The target is a phosphoesterase from a Cryomorphaceae bacterium: MLLDKRPLILTLKLNPEAELFFNKLREEYFPPERNYLKAHLTLFHALPGEQLSEIQSGLKEIAGKTIPFQLKPESWKAIGKGVAFILDCPELISLHQQLQSRWTSHLTRQDAQKLWPQITIQNKVSLEEARITMDKIKDLRPPPIQGIGFNLFYYDNGPWEFIESYFFP

The starting binder is a nanobody of 114 residues: QVQLVESGGGLVQAGGSLRLSCAASGSISDINFIGWYRQAPGKQRELVAAIIRPSMIVYADSVKGRFTLSRDNAKNTVYLQMNSLKPEDTAVYYCNVDPVLSYWGQGTQVTVSS

Computed backbone of the complex, before any changes:
Amino acid sequence: MLLDKRPLILTLKLNPEAELFFNKLREEYFPPERNYLKAHLTLFHALPGEQLSEIQSGLKEIAGKTIPFQLKPESWKAIGKGVAFILDCPELISLHQQLQSRWTSHLTRQDAQKLWPQITIQNKVSLEEARITMDKIKDLRPPPIQGIGFNLFYYDNGPWEFIESYFFP
Amino acid sequence: QVQLVESGGGLVQAGGSLRLSCAASGSISDINFIGWYRQAPGKQRELVAAIIRPSMIVYADSVKGRFTLSRDNAKNTVYLQMNSLKPEDTAVYYCNVDPVLSYWGQGTQVTVSS
Repeated sequence: MLLDKRPLILTLKLNPEAELFFNKLREEYFPPERNYLKAHLTLFHALPGEQLSEIQSGLKEIAGKTIPFQLKPESWKAIGKGVAFILDCPELISLHQQLQSRWTSHLTRQDAQKLWPQITIQNKVSLEEARITMDKIKDLRPPPIQGIGFNLFYYDNGPWEFIESYFFP
Repeated sequence: QVQLVESGGGLVQAGGSLRLSCAASGSISDINFIGWYRQAPGKQRELVAAIIRPSMIVYADSVKGRFTLSRDNAKNTVYLQMNSLKPEDTAVYYCNVDPVLSYWGQGTQVTVSS
């Protein structure tokens, strides 16, 4: 029996207002030939694909017990070859820690680290281009940002392959 | 607090146009987010277009190319120009500045006949 071994990526599902805002910025500032993805807030980068059923069961249980929550906008930040938006959300940190504890035996080094919530709107550009972007957007503030669920994908070296959304009630 | 009142709805044939107005009780130049939403019977309220300060405008895919959002700061009003209307656009339309924590108004009914 062949199992899909591709890593799983878990993102926080955002409210439509935030999705449209960050996707618009990504459309404008991400190099178009490399912009395979919609804007996202990654929770886990490489969960084991062969454990898909266990991962999905945990997501269903935790999502079912989670009430939508707001994320506090913090700041724009240069991230070397690009720009990301930094968020402050103790509720998300706690939720992430619950998932880490549930999947302890399945975590890579990266996924075992503390979450730093961020949404990338630009990457793979020069340092100078990132600085120009920062200057252009310095006064731009996002709309209200809310976590409303989880999105689960297979990692692929281009567009990610969507599996399922899990909504907070 | 800024109060918002929707107007400009009505009955129109498919392919027609309407312009909705969102009139504010005070200045809109400093408001960070102003969104237009719609809710059809039996469906969830959905975002159709928004202005985000200073001048960023976003549209839902379902209305892109047909709807145009604009503002007139002197009149403290945001307009939603709706062209090429379809029966699927039939809904009550609302404007709002904070859809998570804000009161929703009465809205304005748009009905598109086939």

The site combines a helical face, running from target Pro16 to Leu25, with a loop from Leu140 to Pro144. The nanobody's CDR2 and framework cover the helix, CDR1 reaches the loop, and CDR3 lies by target Glu17, Gln70 and Gln146. Numbering is sequential along each chain rather than by an antibody scheme. The structures are computed, so every effect on binding is a prediction, not a measurement.

With binder Phe33 to Ser and Pro54 to Leu, is predicted binding increased, decreased or unchanged?

Result: Sharply decreased. Phe33 in CDR1 rests against target Glu17, Pro143 and Pro144, while Pro54 only grazes Leu140. The variant has no reliable placement on the target. Losing a ring that spans helix and loop is a plausible cause, though replacing proline could also disturb CDR2.

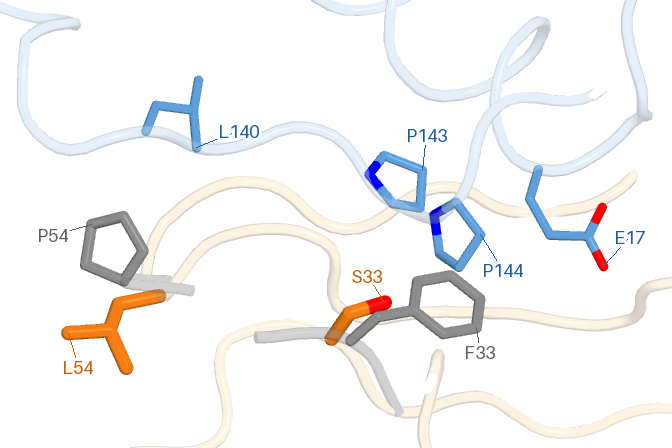
Phe33 to Ser and Pro54 to Leu on the earlier pose, near target Glu17, Leu140, Pro143 and Pro144, with old side chains gray, new ones orange and target residues blue. In every panel, a dashed line is a polar contact in that particular model; the text goes by what most predictions agree on, which may be fewer bonds.

Which direction does predicted binding move with Phe33 to Asn and Val58 to Asn?

Result: Far downward. Val58 in CDR2 normally sits against target Leu20 and Lys24. Two nonpolar contacts give way to polar amides, which may be costly to bury, and no convincing complex emerges.

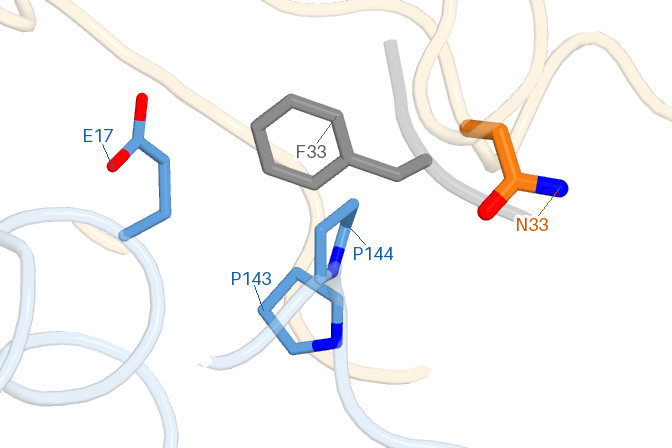
Phe33 to Asn on the earlier pose, beside target Glu17, Pro143 and Pro144.

So if we introduce Val58 to Thr and Leu101 to Asp, does predicted binding go down?

Result: Yes, it drops. Thr58 keeps valine's contacts with target Leu20 and Lys24 but brings a hydroxyl to a greasy patch. In CDR3, Asp101 loses leucine's faint contact with target Gln70. Either change could be responsible.

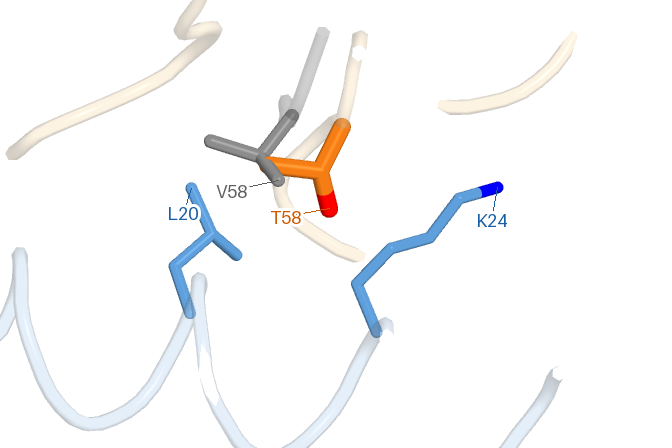
Val58 to Thr beside target Leu20 and Lys24.

Does modelled binding survive Asp98 to Glu and Pro99 to Val intact?

Result: No, it weakens greatly. In the starting CDR3, Asp98 brushes target Pro144 and Pro99 leans on Glu17. The variant cannot be placed with confidence, perhaps because proline's rigidity helps shape this short loop.

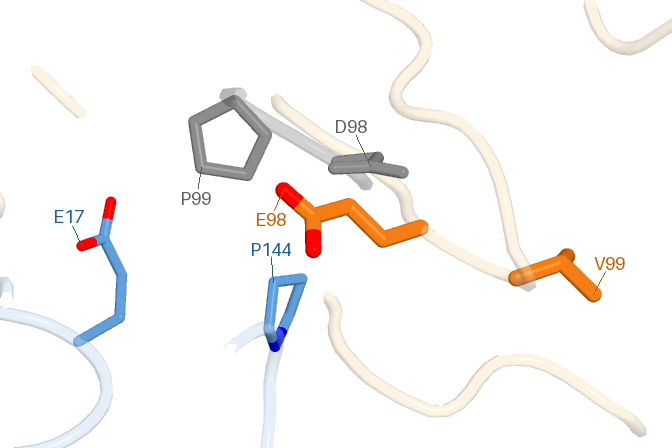
Asp98 to Glu and Pro99 to Val on the earlier pose, near target Glu17 and Pro144.

Is the variant with Tyr59 to Phe and Leu101 to Asn predicted to be a stronger binder?

Result: Yes, stronger. Before and after, position 59 only skims target Leu20 and position 101 only skims Gln70, while binder Val100 loosens against Gln70. These contacts don't explain the gain. Both changes carry forward into the working design.

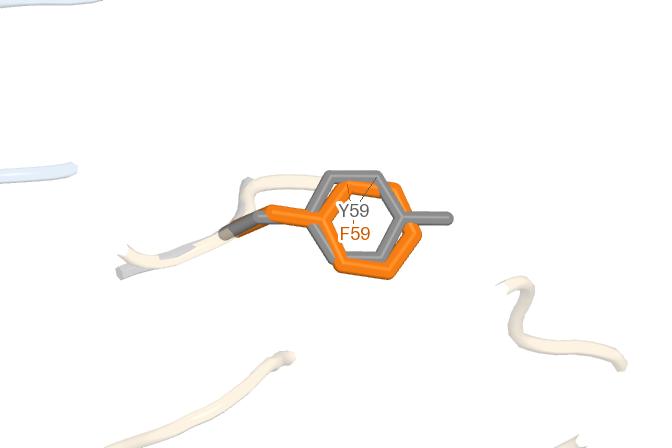
Tyr59 to Phe, with no target residue near enough to draw.

Do Asn32 to Asp and Phe33 to His raise predicted binding, lower it or leave it unchanged?

Result: They lower it steeply. Asn32 hydrogen bonds to the backbone of target Arg141 and Pro142, and aspartate lacks its amide donor. Histidine keeps a ring at 33, but a smaller, more polar one. Either could explain why the variant finds no dependable pose.

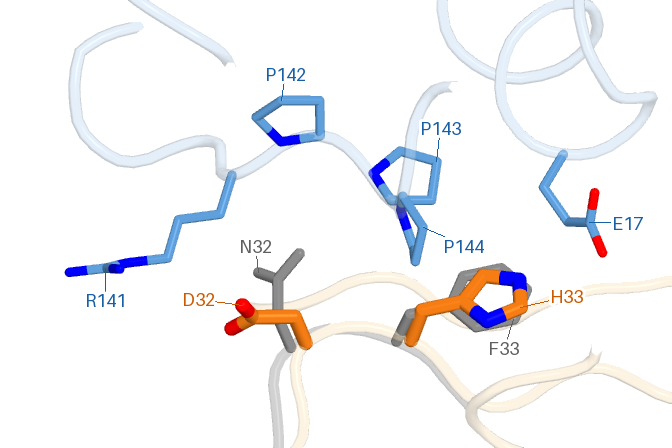
Asn32 to Asp and Phe33 to His near target Glu17 and Arg141 through Pro144.

Which way does computed binding move with Phe33 to Val and Pro54 to Tyr?

Result: A long way down. Valine is nonpolar but may be too short to span target Glu17 and Pro143, and tyrosine adds bulk near Leu140. The model offers no trustworthy arrangement for checking either idea.

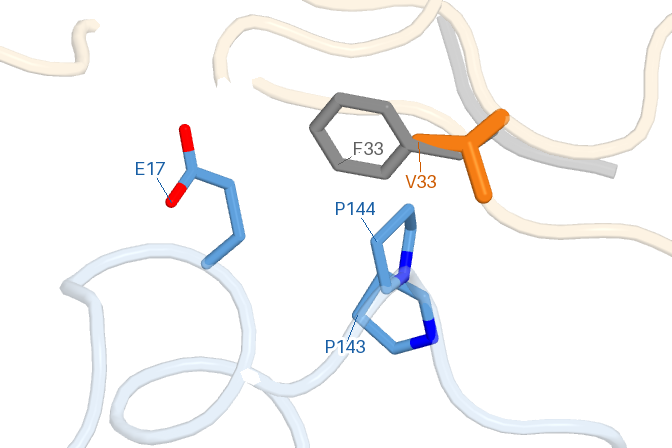
Phe33 to Val on the earlier pose, beside target Glu17, Pro143 and Pro144.

If we make Asp98 to Leu and Val100 to Asn, does predicted binding go down?

Result: No, it holds about steady. Leu98 gains packing against target Glu17 and Pro144, while Asn100 gives up light contacts with Gln70 and Gln146. Elsewhere, binder Asp61 forms a salt bridge with target Lys38, but binder Ile52 leaves Pro143 and Met56 leaves Leu140. Gains and losses may cancel, and neither change is kept.

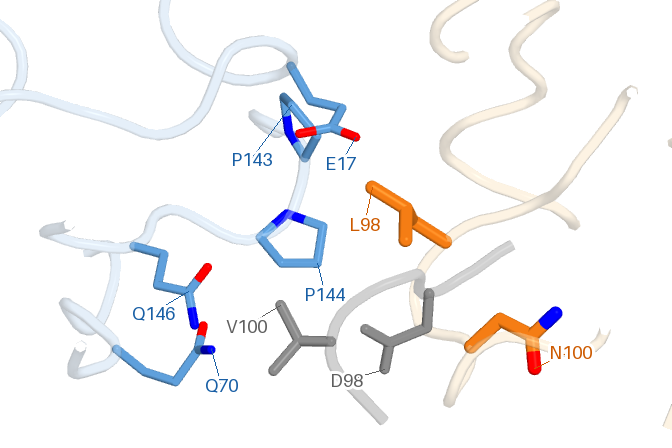
Asp98 to Leu and Val100 to Asn near target Glu17, Gln70, Pro143, Pro144 and Gln146.

Does predicted binding come through Phe33 to Val and Val58 to Phe intact?

Result: No, it is much weaker, and the binder's position becomes uncertain. The pair takes bulk away from target Glu17 and Pro143 and adds it against Leu20 and Lys24, possibly leaving a gap in one place and crowding the other.

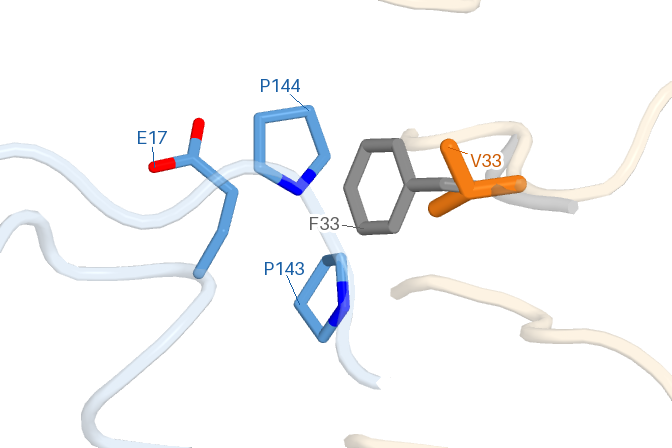
Phe33 to Val on the earlier pose, with target Glu17, Pro143 and Pro144.

Do Phe33 to Leu and Met56 to Gln make a stronger binder in the model?

Result: No, a far weaker one. The nanobody adopts a different pose, with Leu33 against target Pro16 and Phe167. Met56 in CDR2 had reached target Phe21, Lys24, Leu25 and Leu140, whereas Gln56 holds no stable contact. That largely hydrophobic patch probably suits a thioether better than an amide, though both changes may contribute.

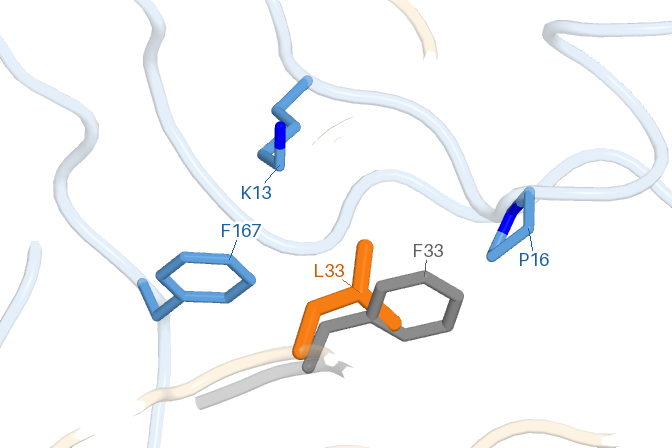
Phe33 to Leu with the old binder laid onto the new pose, near target Lys13, Pro16 and Phe167.

With Ile52 to Leu and Phe59 to Leu, is expected binding higher, lower or unchanged?

Result: Essentially unchanged. Leu52 meets target Phe21 and Pro143 as isoleucine does, and position 59 stays at the fringe of Leu20. Similar chemistry makes similar contacts, and the working design stays as it is.

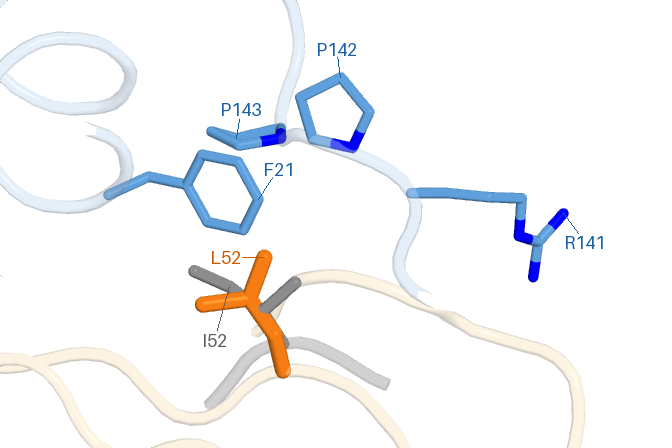
Ile52 to Leu among target Phe21, Arg141, Pro142 and Pro143.

Where does predicted binding go with Asn32 to Leu and Val58 to Tyr?

Result: Steeply downward, with no credible pose. Leucine's side chain cannot replace the hydrogen bonds from Asn32 to the target loop, and tyrosine may be too large to fit against target Leu20 and Lys24.

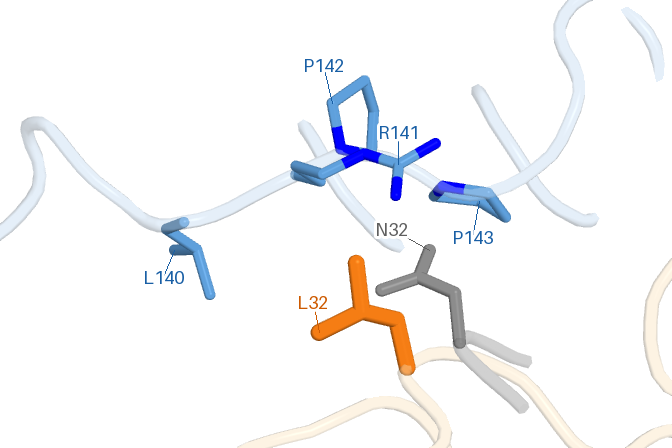
Asn32 to Leu beside target Leu140 through Pro143.

So if we try Phe33 to Ile and Val100 to Thr, does modelled binding fall?

Result: Yes, heavily. Ile33 still touches target Glu17 and Pro143, Thr100 packs against Gln146, and binder Ile57 gains a backbone hydrogen bond to Lys24. However, binder Asn32 loses its bond to the Arg141 backbone. Since position 100 has tolerated a polar residue in another variant, suspicion falls on the missing ring, which may help seat CDR1.

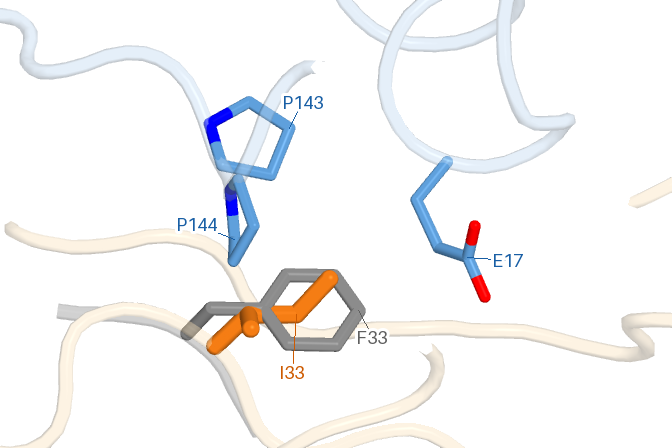
Phe33 to Ile beside target Glu17, Pro143 and Pro144.

Does predicted binding survive Ile52 to Met and Val58 to Ala?

Result: Yes, and it improves. Met52 retains target Phe21 and Pro143, and Ala58 retains Leu20 and Lys24. Binder Asp61 gains a salt bridge to target Lys38, although it also approaches the like charge of Glu27, and binder Met56 slips off Leu140. A flexible chain at 52 and a smaller one at 58 may let the surfaces settle together better. Both join the working design.

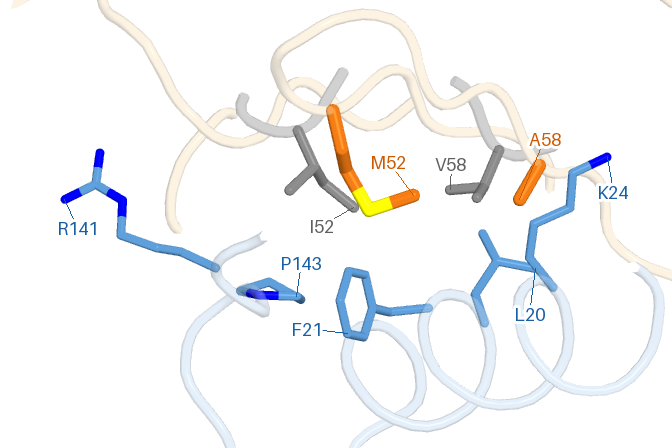
Ile52 to Met and Val58 to Ala near target Leu20, Phe21, Lys24, Arg141 and Pro143.

Is the variant with Phe33 to Leu and Ala58 to Lys expected to bind more strongly?

Result: No, it is a much weaker binder, without a well-defined pose. It removes the ring from target Glu17 and Pro143 and puts a long, positive side chain beside target Lys24, where crowding and repulsion are both plausible.

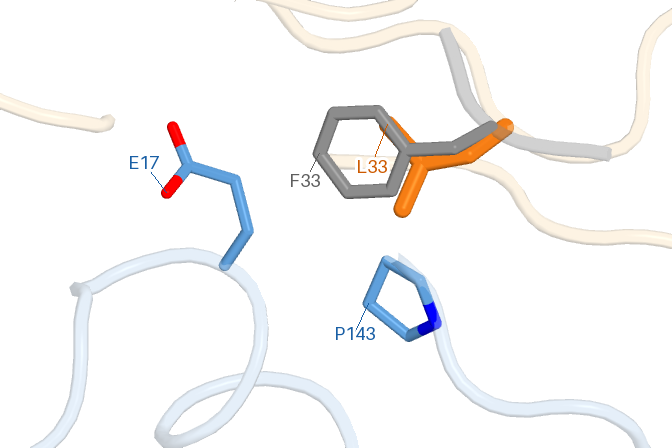
Phe33 to Leu on the earlier pose, beside target Glu17 and Pro143.

Do Met52 to Tyr and Arg53 to Tyr increase predicted binding, decrease it or leave it alone?

Result: They increase it. Tyr52 keeps the packing on target Phe21 and Pro143 and adds hydrogen bonds to the backbone of Glu17 and Phe21. Arg53 only brushed target Leu140 and Arg141, but Tyr53 lies against Arg141, and their backbones hydrogen bond. Binder Asp30 and Asn32 also gain bonds to Arg141. Removing a positive charge near that arginine may help CDR1 and CDR2 close around it. Both tyrosines enter the working design, and they share the credit.

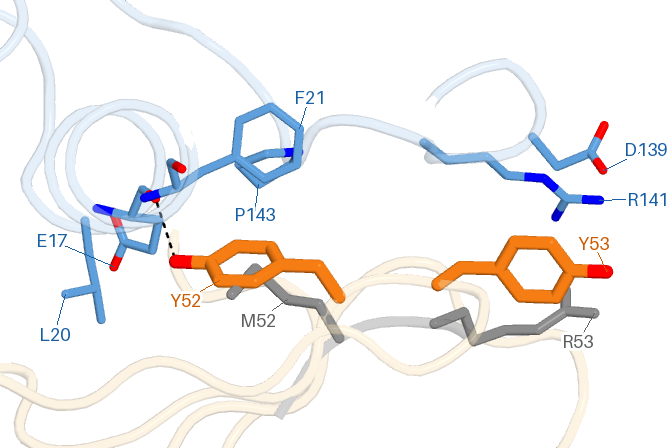
Met52 to Tyr and Arg53 to Tyr near target Glu17, Leu20, Phe21, Asp139, Arg141 and Pro143.

Which direction does computed binding move with Asn32 to Ser and Pro99 to Ser?

Result: Far downward. The pose shifts, and Ser32 lands on target Phe167 instead of Arg141. Ser99 trades proline's packing on target Glu17 for glancing contacts with Glu19, Asn23 and Lys38, and binder Tyr37 loses its packing on Glu17 too. The pair appears to loosen the hold on both loop and helix, and it is not kept.

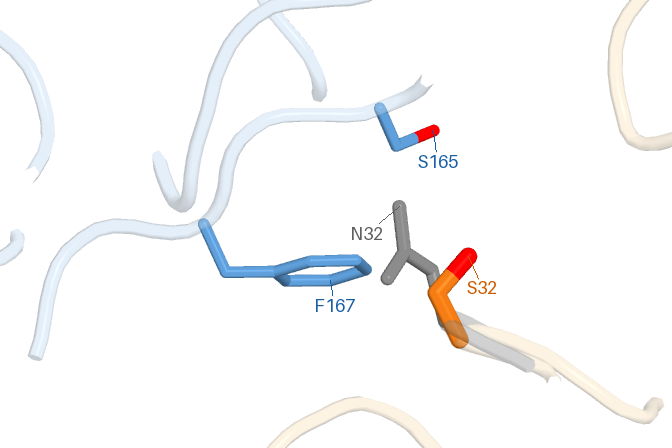
Asn32 to Ser with the old binder laid onto the new pose, near target Ser165 and Phe167.

The best design overall carries Ile52 to Tyr, Arg53 to Tyr, Val58 to Ala, Tyr59 to Phe and Leu101 to Asn, and is predicted to bind far better than the start, with a confidently modelled interface: QVQLVESGGGLVQAGGSLRLSCAASGSISDINFIGWYRQAPGKQRELVAAIYYPSMIAFADSVKGRFTLSRDNAKNTVYLQMNSLKPEDTAVYYCNVDPVNSYWGQGTQVTVSS

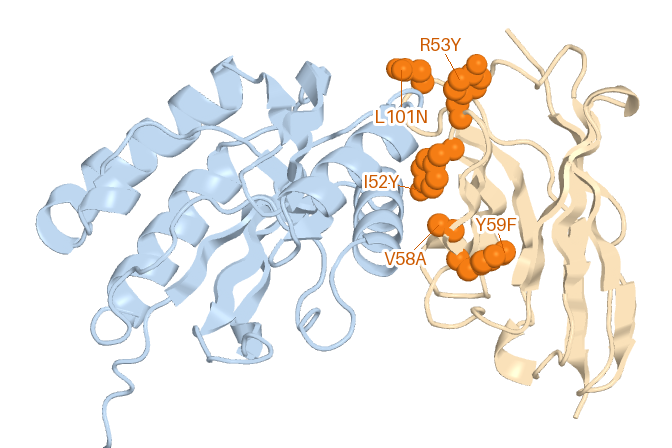
The final complex, with the target pale blue, the binder pale orange and side chains that differ from the start as orange spheres.

What does this target want? The predictions favor a binder that holds helix and loop together. Phe33 and Tyr52 each bridge the two with an aromatic ring, and the tyrosine adds hydrogen bonding to the helix backbone. Asp30, Asn32 and Tyr53 surround target Arg141 with hydrogen bond partners, while Tyr37 and Pro99 hold target Glu17.

The helix's nonpolar patch appears to suit Leu47, a long, flexible Met56 and a small, nonpolar residue at 58. At the edge, binder Asp61 and Lys64 form salt bridges with target Lys38 and Glu27. Positions 59 and 100 look more forgiving.

The predictions argue against replacing Phe33, Asn32 or Pro99, against a polar residue at 56, and against bulky, polar or charged ones at 58. Every variant pairs two changes, so these preferences are inferences, best supported at Phe33, where every replacement tried comes with a large predicted loss.